Student: Which surface of the target, a cupin from Actinomycetota, does this 72-residue minibinder cover?

Target: MTAPDNPEIGPIGDRVLYEDEHVRIWEMILEPGQRSPLHHHENDYVVVVVEGDHVTVEPDEASEERSGDGYGSVVVEPGQSVFLHKGATEVAINSGVRRYRDIQVELLG

Starting binder: SSENFFIEVFLELLRRGLIPPETFIRALAFGVAEDMADEEDVLRVIEEVFSEEDAEVRKKRFEELVREYRKQ

Predicted starting complex, target first:
Amino acid sequence: MTAPDNPEIGPIGDRVLYEDEHVRIWEMILEPGQRSPLHHHENDYVVVVVEGDHVTVEPDEASEERSGDGYGSVVVEPGQSVFLHKGATEVAINSGVRRYRDIQVELLG
Amino acid sequence: SSENFFIEVFLELLRRGLIPPETFIRALAFGVAEDMADEEDVLRVIEEVFSEEDAEVRKKRFEELVREYRKQ
Repeated sequence: MTAPDNPEIGPIGDRVLYEDEHVRIWEMILEPGQRSPLHHHENDYVVVVVEGDHVTVEPDEASEERSGDGYGSVVVEPGQSVFLHKGATEVAINSGVRRYRDIQVELLG
Repeated sequence: SSENFFIEVFLELLRRGLIPPETFIRALAFGVAEDMADEEDVLRVIEEVFSEEDAEVRKKRFEELVREYRKQ
């Protein structure tokens, strides 16, 4: 039996654009083939795609009890949005040929 | 206007009761200041979702916040 691992968890995006007591808005930019850091969504959130064509989400199998909501490979379009429940631990990968940029709105309650 | 998705997200959040009106106004003012939302479109949405009296106050607040965010 291996000891529990707590892999270093990075932020869900590249930088925070705006925050108040109810929301935190992030930007993430991934060039083709680029991977995000491993990250965990502690809050429900909305993803809005600003640019991109294809994203792959890889859940962390070892640490995620609630990752059943993780996305696989998906085609994305600018203007697309999706509401996602908290709990996933994952890496996002730009598996397309265009720059991927999204805005993520965390709901802080 | 070039981009309305920012408005649509926050409008949905407001209508679901997931954010209060002040957060709606602040976030949209930030979006306008960062060119992620069109100012005239935001003003129209404020007119649509709030009562006439509330909309007057909130438009003034919104315009004030846009100026404030642009200074940063």

Tutor: A mostly hydrophobic face of β-strands, including Tyr18, Ile25, Val46, Val48, Val105 and Leu107, with Asp20 and His22 in a neighboring loop. The binder's first two helices supply most contacts. Every structure and effect on binding here comes from computation, not measurement.

Student: The first candidate swaps two residues in helix 1, F10E/L13D. Phe10 rests on the target's Ile25 and Val105, and Leu13 on its Leu107.

Tutor: Predicted binding is greatly reduced, with no reliable pose. Carboxylates probably give up too much hydration against these nonpolar side chains.

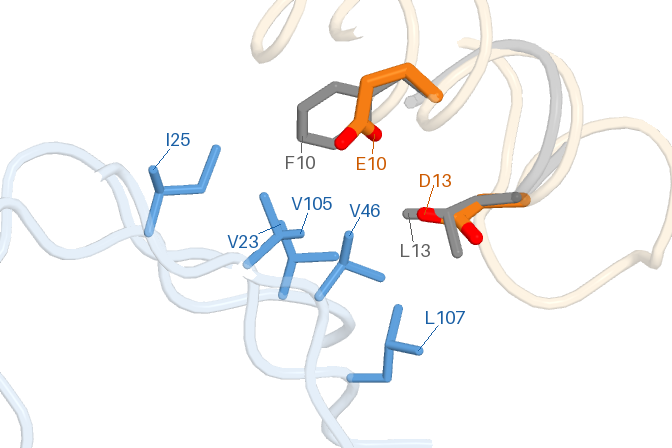
F10E/L13D near target Ile25, Val105 and Leu107, with old side chains gray, new ones orange and target residues blue. Throughout, dashed lines are the polar contacts of just the one model drawn; a bond that most other predictions lack is treated as absent in the text.

Student: And F5L/T23R? Phe5 covers target Val48, Val50 and Gly79, while Thr23 hydrogen-bonds to target Asp20 and touches Val23.

Tutor: That is expected to hurt badly, leaving the binder's placement uncertain. Arginine could pair with aspartate but may be too long here, though either swap could be responsible.

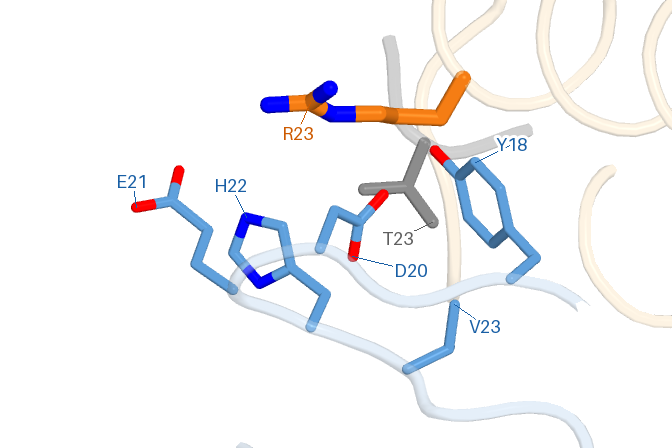
T23R beside target Asp20, His22 and Val23.

Student: What about V9G/M36L? Val9 meets the target's Val46, and Met36, in a loop, meets its Ile103.

Tutor: It comes out far behind in the prediction. Gly9 has no lasting contact, and Leu36 lies on target Val50 instead. Glycine removes a hydrophobic side chain and may loosen the helix.

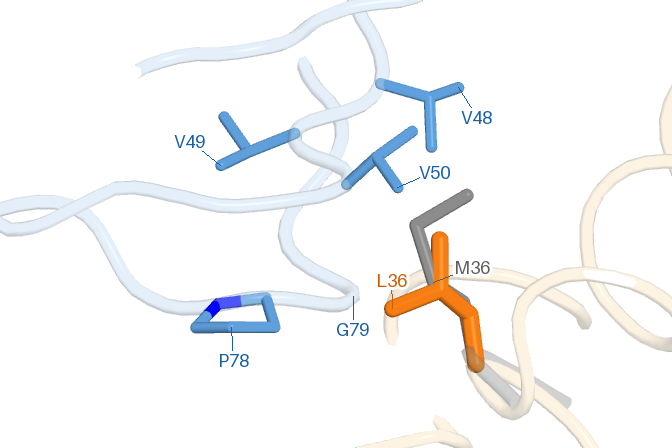
M36L near target Val48 and Val50, with the old binder overlaid on the new pose.

Student: Next is F5A/E12N. Phe5 spans target Val48, Val50 and Gly79; Glu12 has no consistent contact.

Tutor: Predicted binding is greatly improved, making this the incumbent. Ala5 keeps only Gly79, Asn12 stays off the target, and binder Arg16 gains contact with target Phe83. Perhaps losing the ring lets helix 1 settle better, but the swaps' contributions can't be separated.

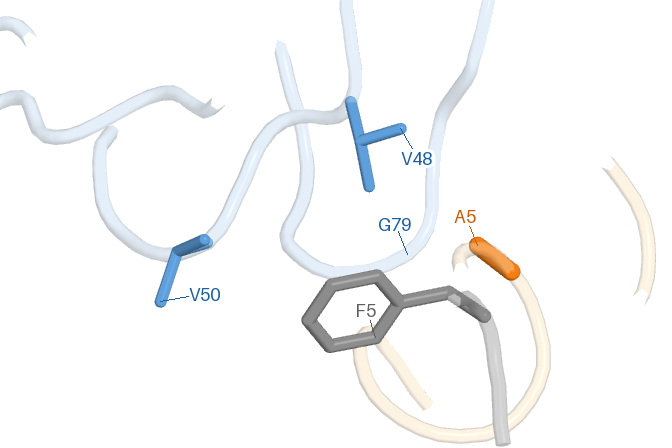
F5A beside target Val48, Val50 and Gly79.

Student: On that background, what does S2N/F30Q do? Ser2 touches target Val50, and Phe30, in helix 2, lies on target Leu17 and Tyr18.

Tutor: It is predicted to be very harmful. Asn2 hydrogen-bonds to the Val50 backbone and touches target Pro78, and binder Val9 adds target Val48, but Gln30 keeps only Tyr18. Those gains may not repay the lost aromatic cover.

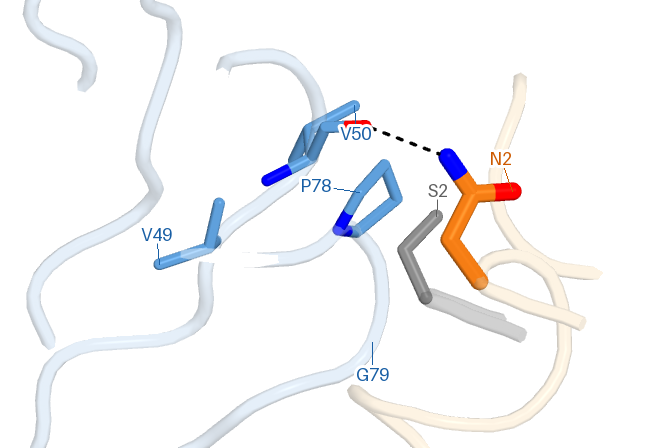
S2N near target Val50 and Pro78.

Student: How about F10L/R26M? Phe10 sits on target Ile25 and Val105, and Arg26 both leans on and hydrogen-bonds to target Tyr18.

Tutor: The pair falls far behind in the prediction. The binder sits differently, and neither new residue holds a contact. Leucine has less reach, and methionine cannot donate that hydrogen bond, so two anchors probably go at once.

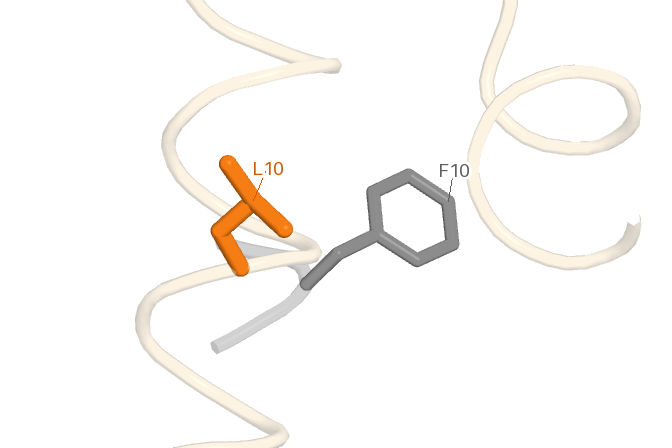
F10L with the old binder overlaid on the new pose and no target residue close enough to draw.

Student: Then S2Q/P20L? Ser2 is against the target's Val50, and Pro20, in the loop after helix 1, is against its His22.

Tutor: Predicted binding drops sharply, and no dependable pose emerges. Proline's rigidity may shape that loop, although the longer glutamine could also interfere.

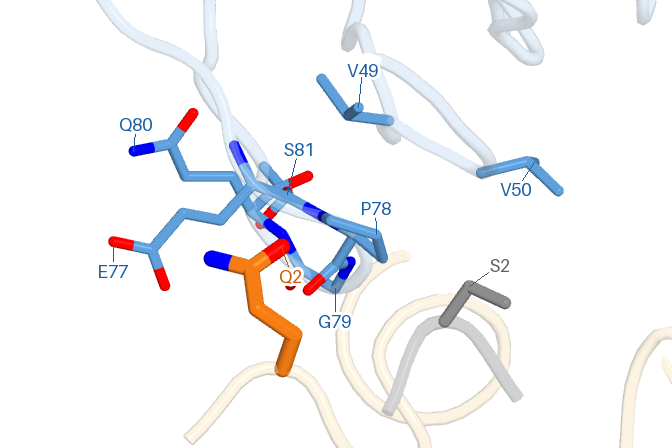
S2Q near target Val50 and Gly79, overlaid on the earlier pose.

Student: And A5S/P20L, where Ala5 touches target Gly79 and Pro20 touches target His22?

Tutor: This too is expected to hurt greatly, with the binder's position unresolved. The shared P20L is a suspect, but serine is also more polar and less helix-friendly than alanine.

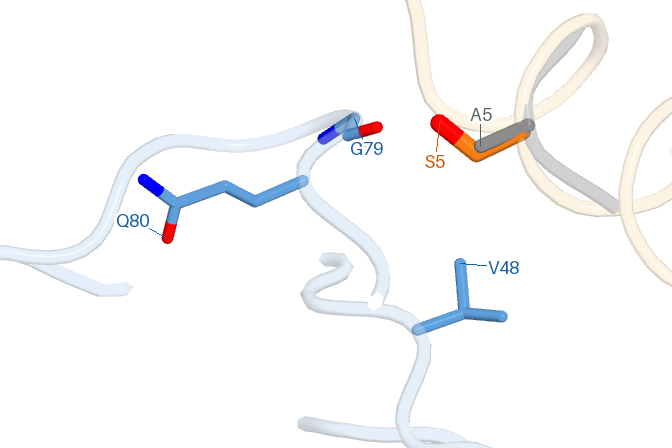
A5S near target Val48 and Gly79, overlaid on the earlier pose.

Student: F6L/L13I changes Phe6, on target Ile25, and Leu13, on target Leu107. How does it fare?

Tutor: The prediction puts it well behind. Leu6 only grazes target Ile103 and Val105; Ile13 keeps Leu107, but binder Arg16 loses target Phe83. Side-chain shape seems to matter as well as hydrophobicity.

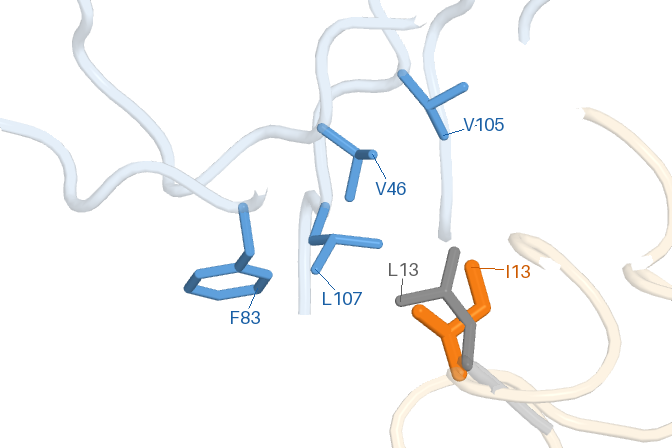
L13I near target Phe83 and Leu107.

Student: What of T23I/M36E? Thr23 hydrogen-bonds to target Asp20 and touches His22 and Val23; Met36 rests on target Ile103.

Tutor: Predicted binding is much reduced, without a trustworthy pose. Isoleucine lacks the hydroxyl that bonds to Asp20, and glutamate brings charge to a nonpolar contact, so either could be costly.

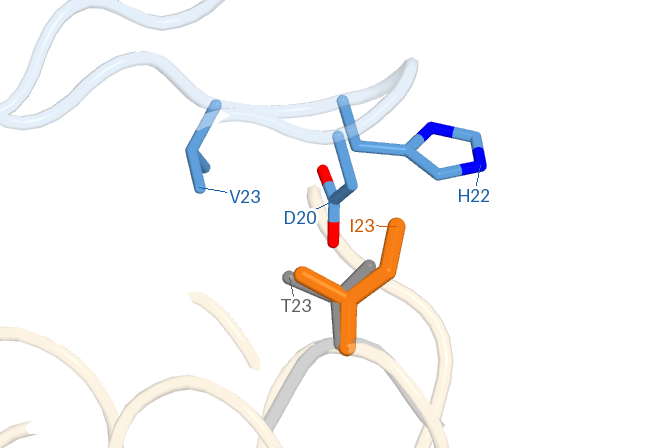
T23I beside target Asp20, His22 and Val23, overlaid on the earlier pose.

Student: And A27G/F30L in helix 2? Ala27 brushes target Tyr18 and Ile25, while Phe30 covers target Leu17 and Tyr18.

Tutor: Together they are predicted to be very harmful. Gly27 has no stable contact, Leu30 keeps Leu17 but trades Tyr18 for Ile25, and binder Phe6 loses Ile25. Uncovering Tyr18 and making the helix more flexible may both contribute.

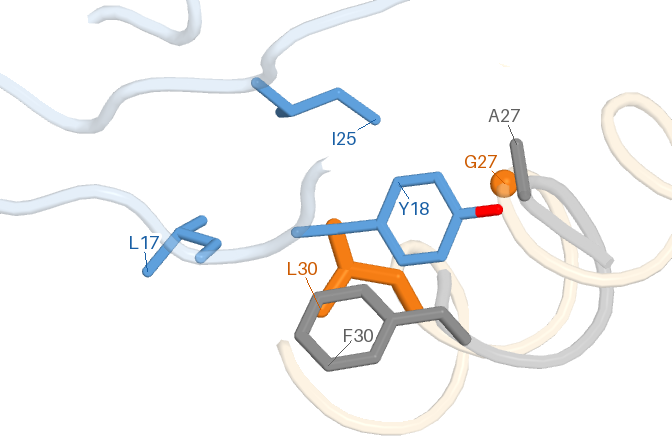
A27G/F30L near target Leu17, Tyr18 and Ile25.

Student: Now N4E/T23S. Asn4 has no regular contact, and Thr23 bonds to target Asp20 while touching His22 and Val23.

Tutor: It comes out ahead in the prediction and becomes the incumbent, retaining F5A/E12N. Ser23 keeps the hydrogen bond without the packing, suggesting the hydroxyl is what counts. Glu4 stays off the target, so contacts don't explain the gain.

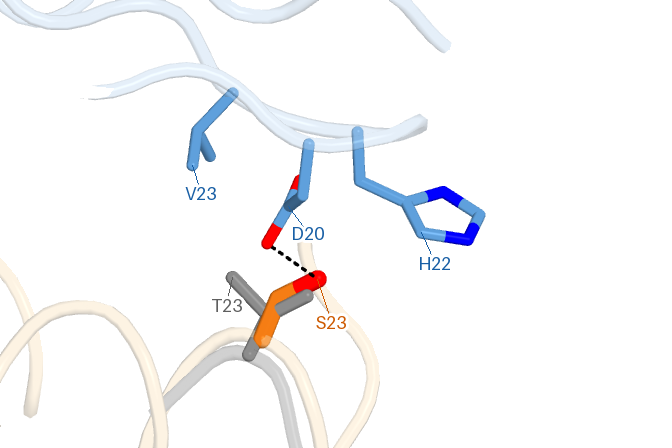
T23S beside target Asp20, His22 and Val23.

Student: From there, S1A/L13R? Ser1 just skims the target's Gly79, and Leu13 sits on its Leu107.

Tutor: That is expected to hurt. Ala1 still skims Gly79, and Arg13 keeps Leu107, presumably through its nonpolar stem. Binder Val9 and Ile19 gain target Val105 and His22, respectively, but binder Ala5, Arg16 and Leu18 lose contacts, so arginine may unsettle the surrounding packing.

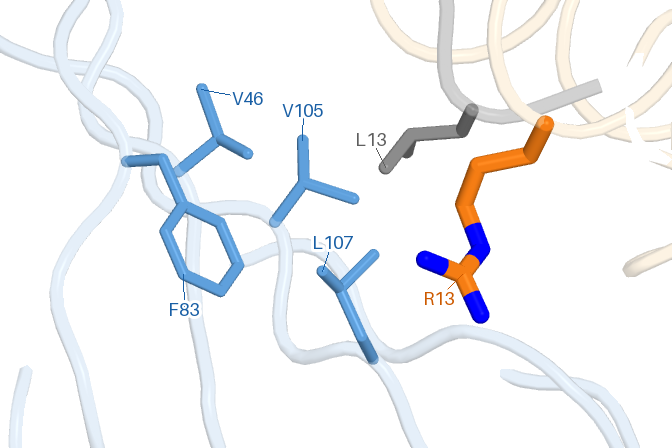
L13R near target Phe83 and Leu107.

Student: What happens with P20H/A27L? Pro20 touches target His22, and Ala27 touches target Tyr18.

Tutor: Predicted binding falls steeply. His20 keeps His22, but Leu27 lies on target Ile25 and Val105, and the binder shifts, with its Phe6 moving from Ile25 to Val48. The larger leucine may be pushing helix 1 aside.

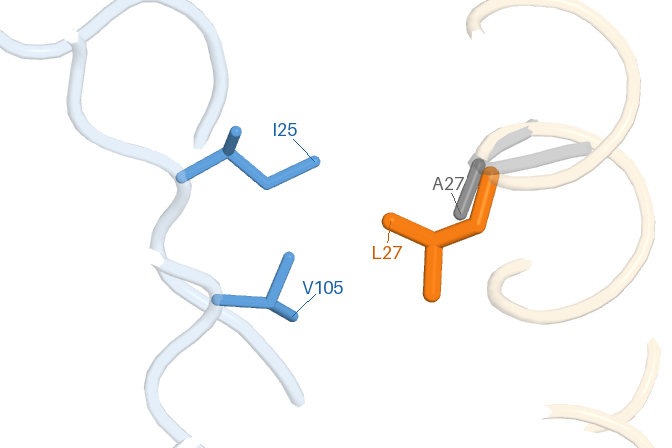
A27L against target Ile25 and Val105, with the old binder overlaid on the new pose.

Student: And F10L/A27E, replacing Phe10 on target Ile25 and Val105, and Ala27 on target Tyr18?

Tutor: It trails far behind in the prediction, and no convincing pose forms. Glutamate probably puts charge into a tight hydrophobic space just as the neighboring ring is lost.

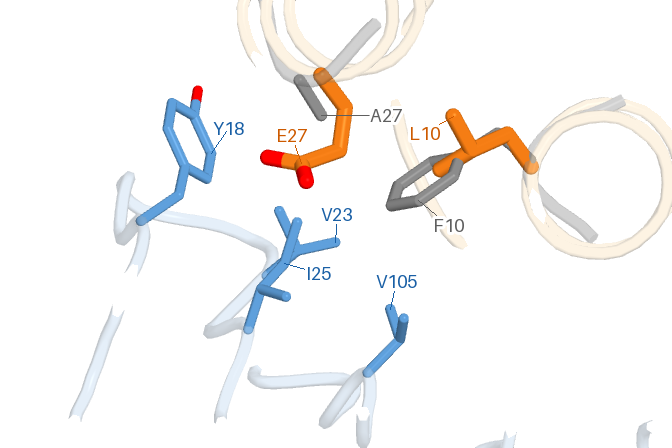
F10L/A27E near target Tyr18, Ile25 and Val105, overlaid on the earlier pose.

Student: How about F10L/I19R? Phe10 has those same partners, and Ile19, in the loop, only lightly touches target Val23 and Leu107.

Tutor: A large loss of binding is predicted, again without a credible pose. F10L recurs in these setbacks, but a charge near those nonpolar residues could also be at fault.

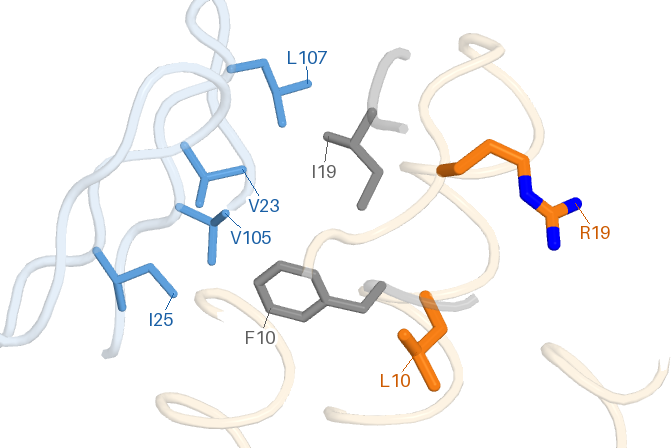
F10L/I19R near target Val23, Ile25, Val105 and Leu107.

Student: What about F6L/F10L? Phe6 lies on target Ile25 and Ile103, and Phe10 on target Ile25 and Val105.

Tutor: It is expected to hurt severely. Both leucines lose Ile25 and only graze the strands, and binder Arg16 leaves target Phe83. They seem too small to fill the space the rings occupy.

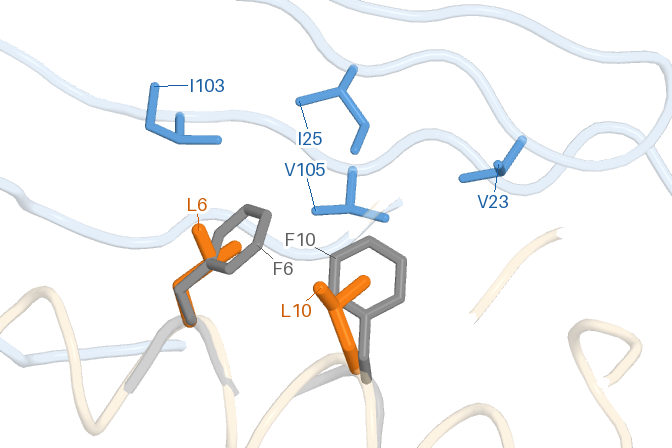
F6L/F10L near target Ile25, Ile103 and Val105.

Student: And V9Y/A27K? Val9 nestles against target Val46 and Val48, and Ala27 against target Tyr18.

Tutor: Predicted binding is far weaker, and the pose is unsettled. Both swaps put big side chains where small ones fit, so crowding is plausible.

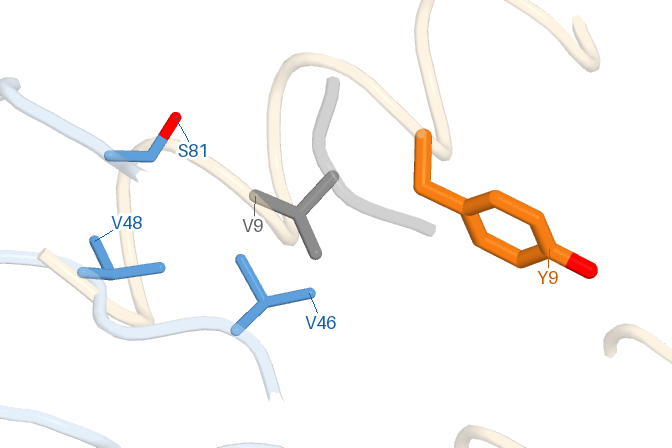
V9Y near target Val46 and Val48, overlaid on the earlier pose.

Student: Which design is best overall, and what does this target want?

Tutor: The incumbent carrying N4E/F5A/E12N/T23S, which is far ahead of the start in predicted binding and has a confidently modelled interface.

Final binder: SSEEAFIEVFLNLLRRGLIPPESFIRALAFGVAEDMADEEDVLRVIEEVFSEEDAEVRKKRFEELVREYRKQ

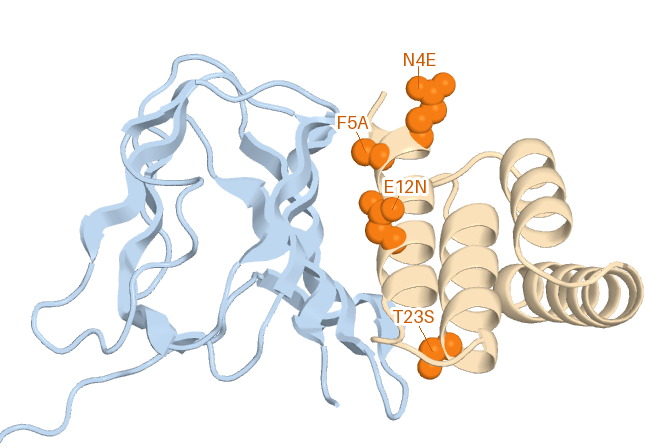
The final complex, with the target pale blue, the binder pale orange and the changed side chains as orange spheres.

Tutor: The predictions favor aromatic rings at binder positions 6 and 10, over target Ile25, Ile103 and Val105, and at 30, over target Leu17 and Tyr18. Around them, they favor nonpolar residues of matching size: Val9 on target Val46 and Val48, Leu13 on target Leu107, Met36 by target Ile103, and small alanines at 5 and 27. At the edges, they favor Pro20 against target His22, Arg26 against target Tyr18, and a small hydroxyl-bearing residue at 23 to bond with target Asp20.

They disfavor shrinking those three rings, putting charge on the hydrophobic face, adding bulk at 9 or 27, and placing glycine in the contacting helices. Since every candidate carries two swaps, each single-position preference remains an inference.